Nanobody substitutions at a strand surface of an HPr family phosphocarrier protein

The site on this HPr family phosphocarrier protein from Eubacteriales poses a mixed chemical problem. Exposed strand backbone and small hydrophobic side chains lie between a cluster of aspartates and an arginine, so a binder meets hydrogen-bonding groups, nonpolar surface and both signs of charge within a short span. All structures and binding effects described here come from computation, not experiment.

Target sequence: MKIMRIKLNTLNDANSLVKSIDKYNYDIDAVCGRYVIDAKSIMGLLSLGIPKEIFIVIHTNNKDVISKFEEDISKWKVEE

Starting nanobody: QVQLVESGGGLVQAGGSLRLSCAASGRTDGITAMGWFRQAPGKEREFVAAIILTVDITYYADSVKGRFTISRDNAKNTVYLQMNSLKPEDTAVYYCAASRRRGIDVLRPEDYDYWGQGTQVTVSS

Folding the sequences together gives this model.
Amino acid sequence: MKIMRIKLNTLNDANSLVKSIDKYNYDIDAVCGRYVIDAKSIMGLLSLGIPKEIFIVIHTNNKDVISKFEEDISKWKVEE
Amino acid sequence: QVQLVESGGGLVQAGGSLRLSCAASGRTDGITAMGWFRQAPGKEREFVAAIILTVDITYYADSVKGRFTISRDNAKNTVYLQMNSLKPEDTAVYYCAASRRRGIDVLRPEDYDYWGQGTQVTVSS
Repeated sequence: MKIMRIKLNTLNDANSLVKSIDKYNYDIDAVCGRYVIDAKSIMGLLSLGIPKEIFIVIHTNNKDVISKFEEDISKWKVEE
Repeated sequence: QVQLVESGGGLVQAGGSLRLSCAASGRTDGITAMGWFRQAPGKEREFVAAIILTVDITYYADSVKGRFTISRDNAKNTVYLQMNSLKPEDTAVYYCAASRRRGIDVLRPEDYDYWGQGTQVTVSS
């Protein structure tokens, strides 16, 4: 599994994230502080309070899936 | 479906150390978080430490920060609590807990689905 950090600045960012990742047949976690939510749940993401930095993880070891997932979320990735 | 068994409790002098273990068995795939809670006589159960297993992020109660460390062994589905610089006020029954859910707050005992039987830790002055 690969842990990635993203920033959601607006409600539209959260909606777009869900639309981009909903196609995957894997569990995807969004972790913010002490909270663990389903990243495919728009209600879950909004409950964190936007704007927010979160960790996002897709539950697979398949390198091809991880690479496609990372590309799909790249516009929200936090640079470091 | 998930059984949690704590071990490592006991009697120790103030300033000493103990290491608690929590072994998870049964259907352990999909556990999102594991935590430690404690309950002293006449008090409510309180949060001690938690680990979010998918990201390896840890949380500690203020009363144990810098003294206690939560960790895990992925190969054994086991979570540990290293307790250093123990004080008499650390005396309690320590419970391991696990959650399979999302939409949880790891500090809240209500958000954990599975609980161990508890292990007694007694710190003498």

Residues are numbered sequentially along each chain, without an antibody numbering scheme. Initially, the nanobody's CDR3 runs along target residues Arg34 to Asp38, while CDR2 covers Val31 and its neighbors. Each design makes substitutions in the nanobody and is compared with the parent sequence, the best one so far.

1. Gly103→His alters a CDR3 residue whose backbone hydrogen-bonds to target Val36. Predicted affinity rises sharply, and this design becomes the parent sequence. His103 gives up that bond and packs against target Ile37. Binder Arg102 leaves Ile37 and gains bonds to the target's Ile28 and Asp38 backbones, plus an Asp38 salt bridge, while binder Thr54 loosens its packing. Replacing flexible glycine may settle the loop into a better shape.

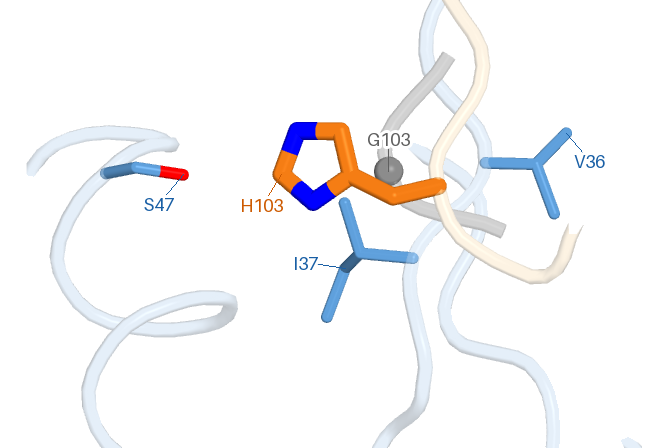
Gly103→His near target Val36, Ile37 and Ser47, with the old side chain gray, the new one orange and target residues blue. The close-ups each come from a single predicted structure, whose polar contacts are dashed; the text counts only contacts that most of the models share.

2. Thr54→Arg lengthens a CDR2 residue that only grazes the target around Asp29, Val31 and His59. Predicted affinity is essentially unchanged, and threonine stays. Arginine packs against target Met1 and His59 and hydrogen-bonds to the latter, perhaps gaining only enough to offset immobilizing a long side chain.

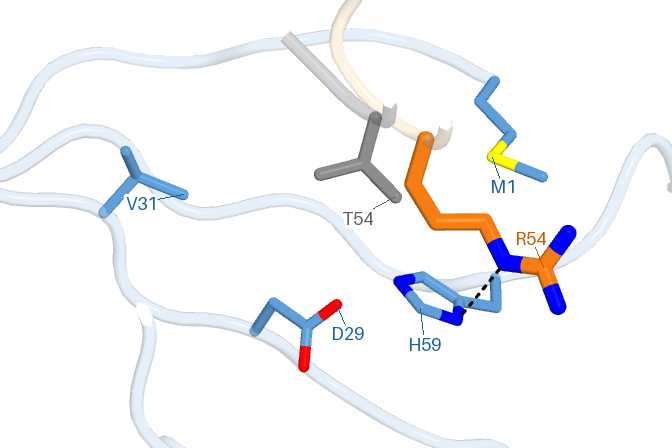
Thr54→Arg beside target Met1, Asp29, Val31 and His59.

3. Val106→Tyr changes a CDR3 residue that rests on target Arg34 and pairs with its backbone. The design is a much poorer predicted binder. No reliable bound arrangement emerges, possibly because the ring is too bulky for closely paired backbones.

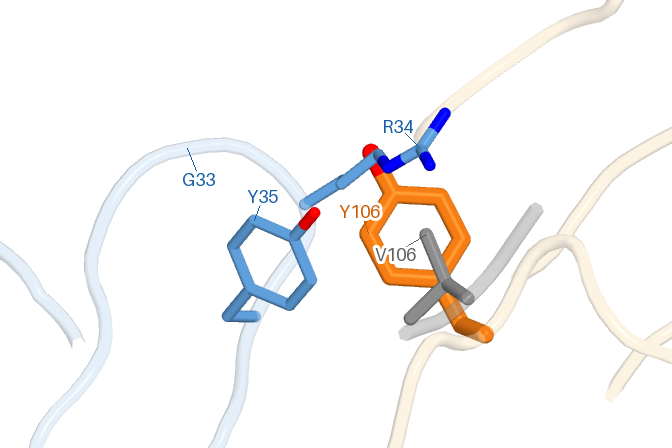
Val106→Tyr with target Gly33, Arg34 and Tyr35.

4. Arg102→Ser replaces the CDR3 residue that forms salt bridges with target Asp27, Asp29 and Asp38. Predicted affinity falls steeply. Serine keeps only the backbone bond to Asp38, which suggests that the acidic cluster needs a positive partner.

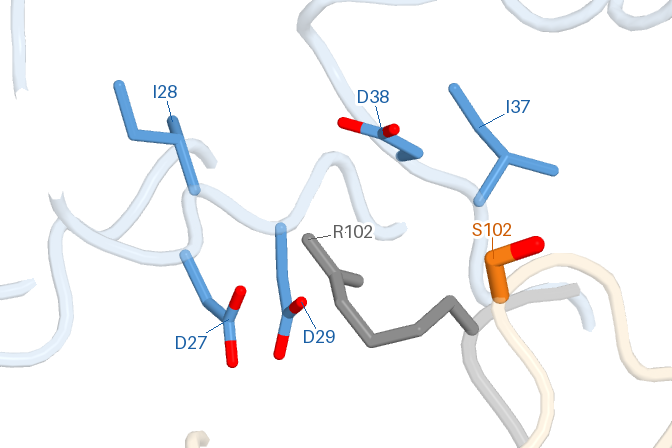
Arg102→Ser among target Asp27, Ile28, Asp29, Ile37 and Asp38.

5. Asp105→Ser alters a CDR3 residue that packs against target Arg34 and Tyr35 and forms a salt bridge with the arginine. A large fall in predicted affinity follows. The complex cannot be modelled with confidence, and the missing negative charge is a plausible cause.

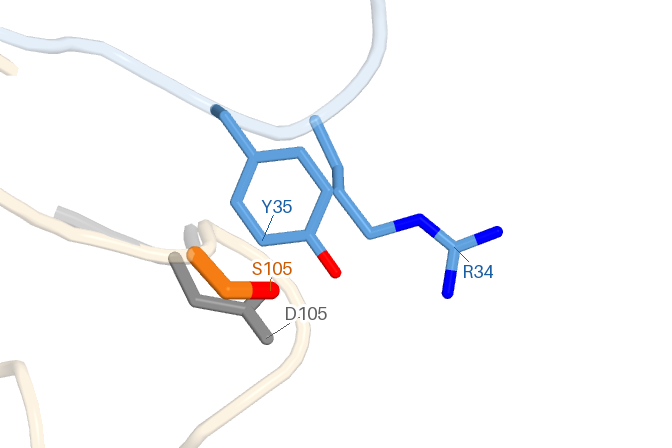
Asp105→Ser next to target Arg34 and Tyr35.

6. His103→Arg exchanges the ring lying against target Ile37 for a long cation. Predicted affinity holds level, and histidine is retained. Arginine merely brushes target Val36, Ile37 and Ser47, so the earlier gain may owe more to replacing glycine than to specific histidine packing.

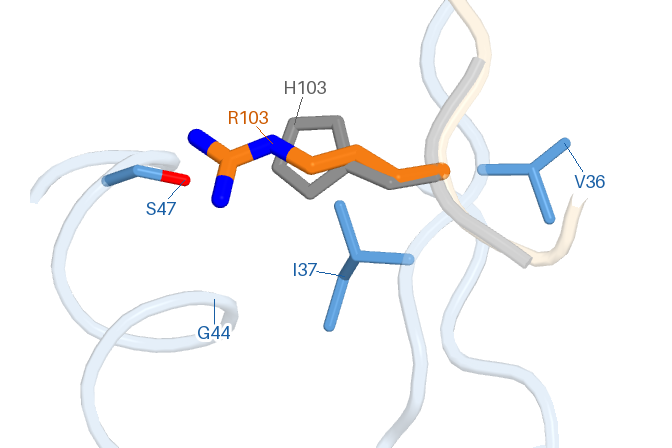
His103→Arg near target Val36, Ile37, Gly44 and Ser47.

7. Arg102→Lys puts a different cation in the position that bridges the three target aspartates. The design is about as good a predicted binder as the parent sequence, which stands. Lysine keeps the Asp27 salt bridge and its packing and backbone bond with Asp38. Given the serine result, a far-reaching positive charge appears to matter more than arginine's full network.

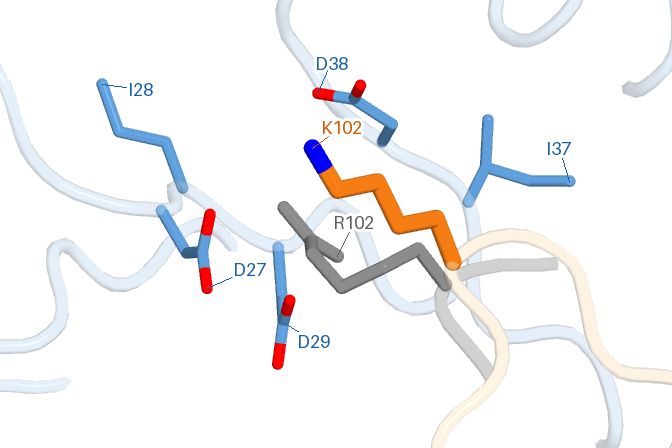
Arg102→Lys among target Asp27, Ile28, Asp29, Ile37 and Asp38.

8. Thr54→Ser removes a methyl group from the CDR2 residue lying loosely near target Asp29. This is a better predicted binder and becomes the parent sequence. Serine hydrogen-bonds to Asp29, probably because its less hindered hydroxyl orients more easily. The gain comes although binder Arg102 loses its packing and salt bridge with target Asp38, and binder Tyr59 its packing on target Gly33.

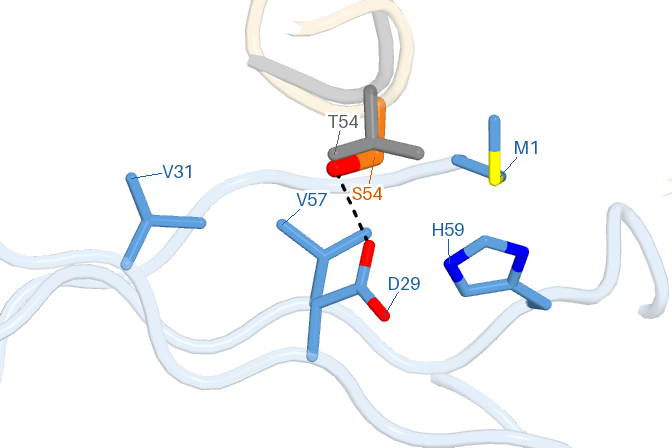
Thr54→Ser beside target Met1, Asp29, Val31, Val57 and His59.

9. Asp105→Pro places a rigid ring where the aspartate meets target Arg34 and Tyr35. Predicted affinity falls heavily, and the model finds no dependable placement. Like serine, proline lacks the charge to pair with Arg34, and it may also distort the loop.

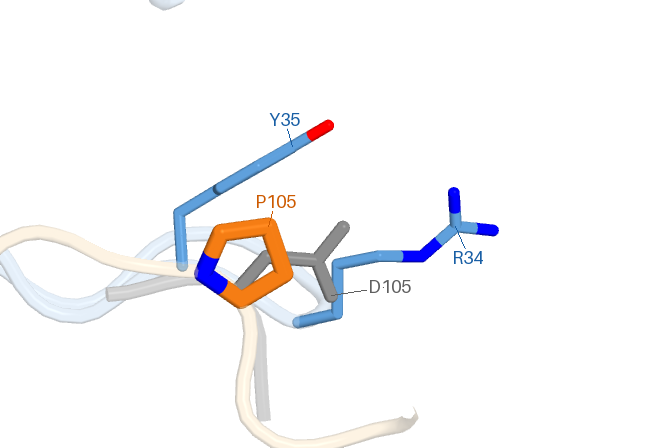
Asp105→Pro next to target Arg34 and Tyr35.

10. Thr32→Phe enlarges a CDR1 residue that leans on target Val36. The result is a far poorer predicted binder, with no credible docked structure. An aromatic ring probably crowds a spot where binder Ile52 and Ile104 also touch Val36.

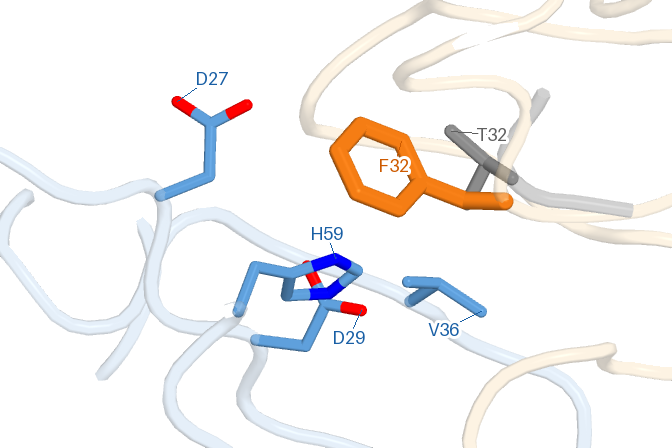
Thr32→Phe with target Asp27, Asp29, Val36 and His59.

11. Leu107→Val shortens a CDR3 side chain packed against target Arg34. Predicted affinity scarcely moves, so leucine remains. Valine still reaches Arg34, although binder Ile104 loses its packing on target Val36. The exact shape at 107 seems to matter little.

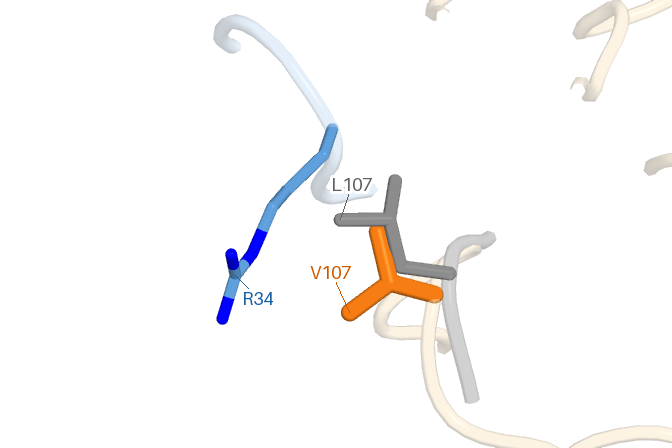
Leu107→Val against target Arg34.

12. Val106→Trp brings the largest side chain to the position paired with target Arg34. Predicted affinity falls markedly. Tryptophan keeps the backbone pairing, adds a bond to the Arg34 backbone and packs on target Tyr35 and Val36 too. However, CDR2 shifts, separating binder Ser54 from target Asp29 and binder Val55 from target Val31, while binder Thr32 leaves Val36. As with tyrosine, bulk appears to disturb the overall fit.

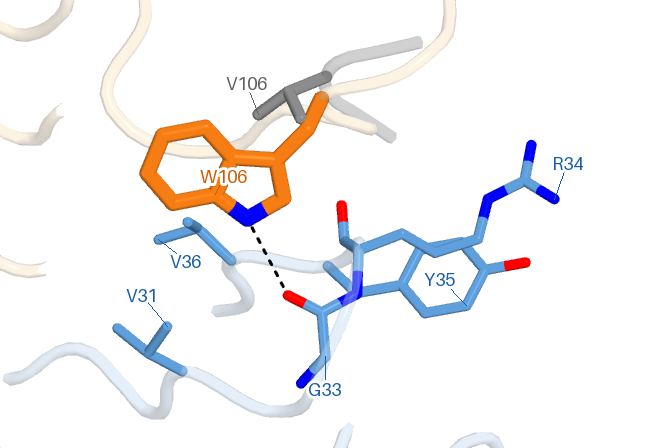
Val106→Trp with target Val31, Gly33, Arg34, Tyr35 and Val36.

13. Ile104→Thr makes a CDR3 residue smaller and more polar where it both packs on target Val36 and pairs with its backbone. The design is a poorer predicted binder. The backbone bond survives, but both this residue and binder Thr32 lose their packing on Val36, suggesting that the valine needs hydrophobic cover.

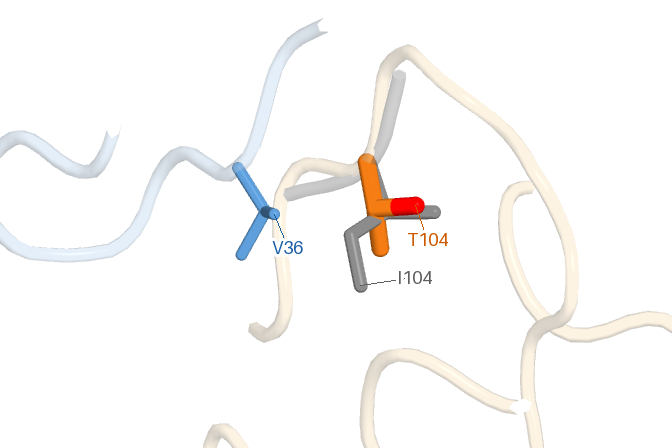
Ile104→Thr against target Val36.

14. Ile104→Met/Leu107→Glu changes the residues resting on target Val36 and Arg34, respectively. Predicted affinity falls. Methionine preserves isoleucine's contacts, glutamate adds a salt bridge to Arg34, and binder Arg102 regains its bridge to target Asp38, but binder Thr32 loses Val36. Flexible methionine may fit less snugly, though the two effects cannot be separated.

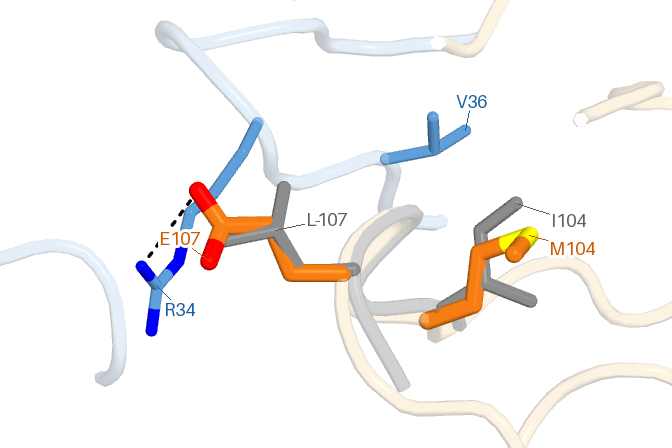
Ile104→Met/Leu107→Glu with target Arg34 and Val36.

15. Thr32→Ile/Asp105→Glu alters the CDR1 contact with target Val36 and the CDR3 contact with target Arg34 and Tyr35. Together they give a poorer predicted binder. Both new residues keep their predecessors' interactions, including the salt bridge, and binder Tyr59 gains contact with target Gly33. The contacts do not explain the loss or show which substitution causes it.

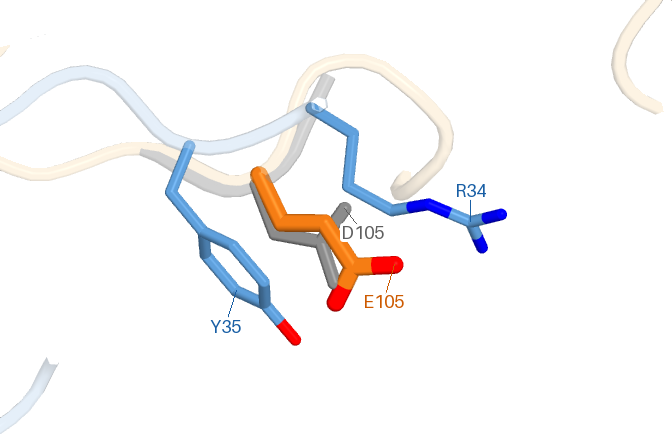
Asp105→Glu next to target Arg34 and Tyr35.

16. Ser54→Pro removes the hydroxyl bonded to target Asp29. Predicted affinity falls by a wide margin. Proline packs on target Met1, Val57 and His59, while binder Val55 loses target Val31 and binder Thr32 loses target Val36. Threonine and arginine were tolerated here without a firm Asp29 bond, so proline's backbone constraint probably adds to the cost.

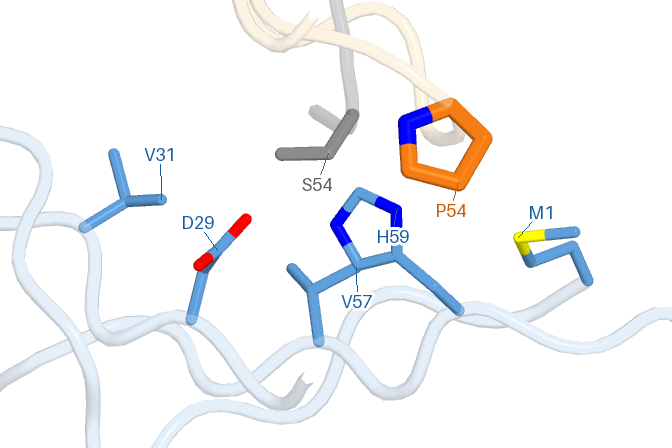
Ser54→Pro beside target Met1, Asp29, Val31, Val57 and His59.

17. Tyr59→Ser/Leu107→Glu replaces a CDR2 residue and a CDR3 residue that both pack on target Arg34. Predicted affinity rises, and both substitutions are kept. Ser59 hardly reaches the arginine, whereas Glu107 packs against it and forms a salt bridge. Removing the ring may give this charge pair room, but neither substitution is tested alone, and Glu107 also appears in the poorer design 14.

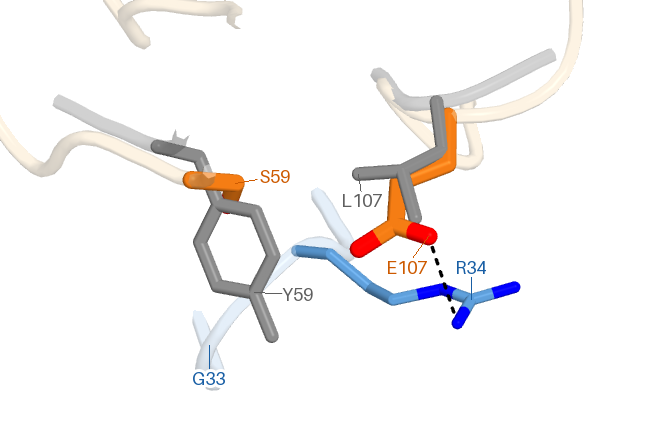
Tyr59→Ser/Leu107→Glu with target Gly33 and Arg34.

Design 17 is the best overall, carrying Thr54→Ser/Tyr59→Ser/Gly103→His/Leu107→Glu. It is a far better predicted binder than the starting nanobody, and its interface is modelled with confidence.

Final nanobody: QVQLVESGGGLVQAGGSLRLSCAASGRTDGITAMGWFRQAPGKEREFVAAIILSVDITSYADSVKGRFTISRDNAKNTVYLQMNSLKPEDTAVYYCAASRRRHIDVERPEDYDYWGQGTQVTVSS

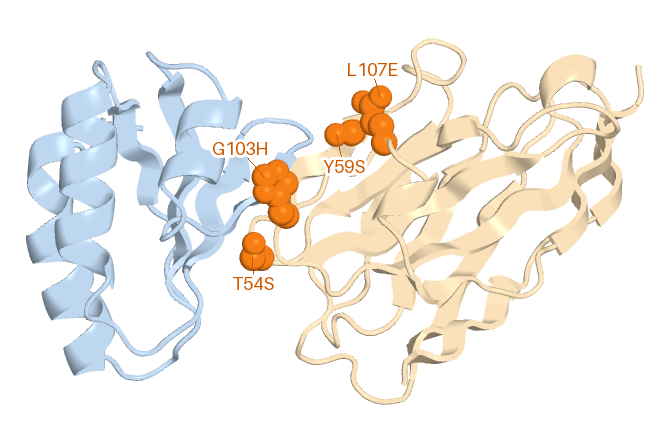
The whole final complex, with the target pale blue, the binder pale orange and side chains that differ from the start as orange spheres.

For this target, the predictions favor a CDR3 that pairs with the backbones of Arg34, Val36 and Asp38 and presents complementary charges on either side. Binder position 102 needs arginine or lysine facing the acidic cluster, and 105 does best with aspartate facing Arg34, supported in the best design by Glu107 together with a small Ser59. Between the charges, the predictions prefer histidine or arginine to glycine at 103, and hydrophobic isoleucine at 104 over target Val36. Compact valine suits binder position 106, threonine suits 32, and serine at 54 offers a hydroxyl to target Asp29. Binder Ile52, Val55 and Ile57 supply further nonpolar packing but are never varied.

The changes to avoid are aromatic bulk at 32 or 106, loss of charge at 102 or 105, a small polar residue at 104, and proline at 54 or 105. Extra local contacts bring no predicted benefit when the rest of the interface shifts to accommodate a bulky or rigid residue.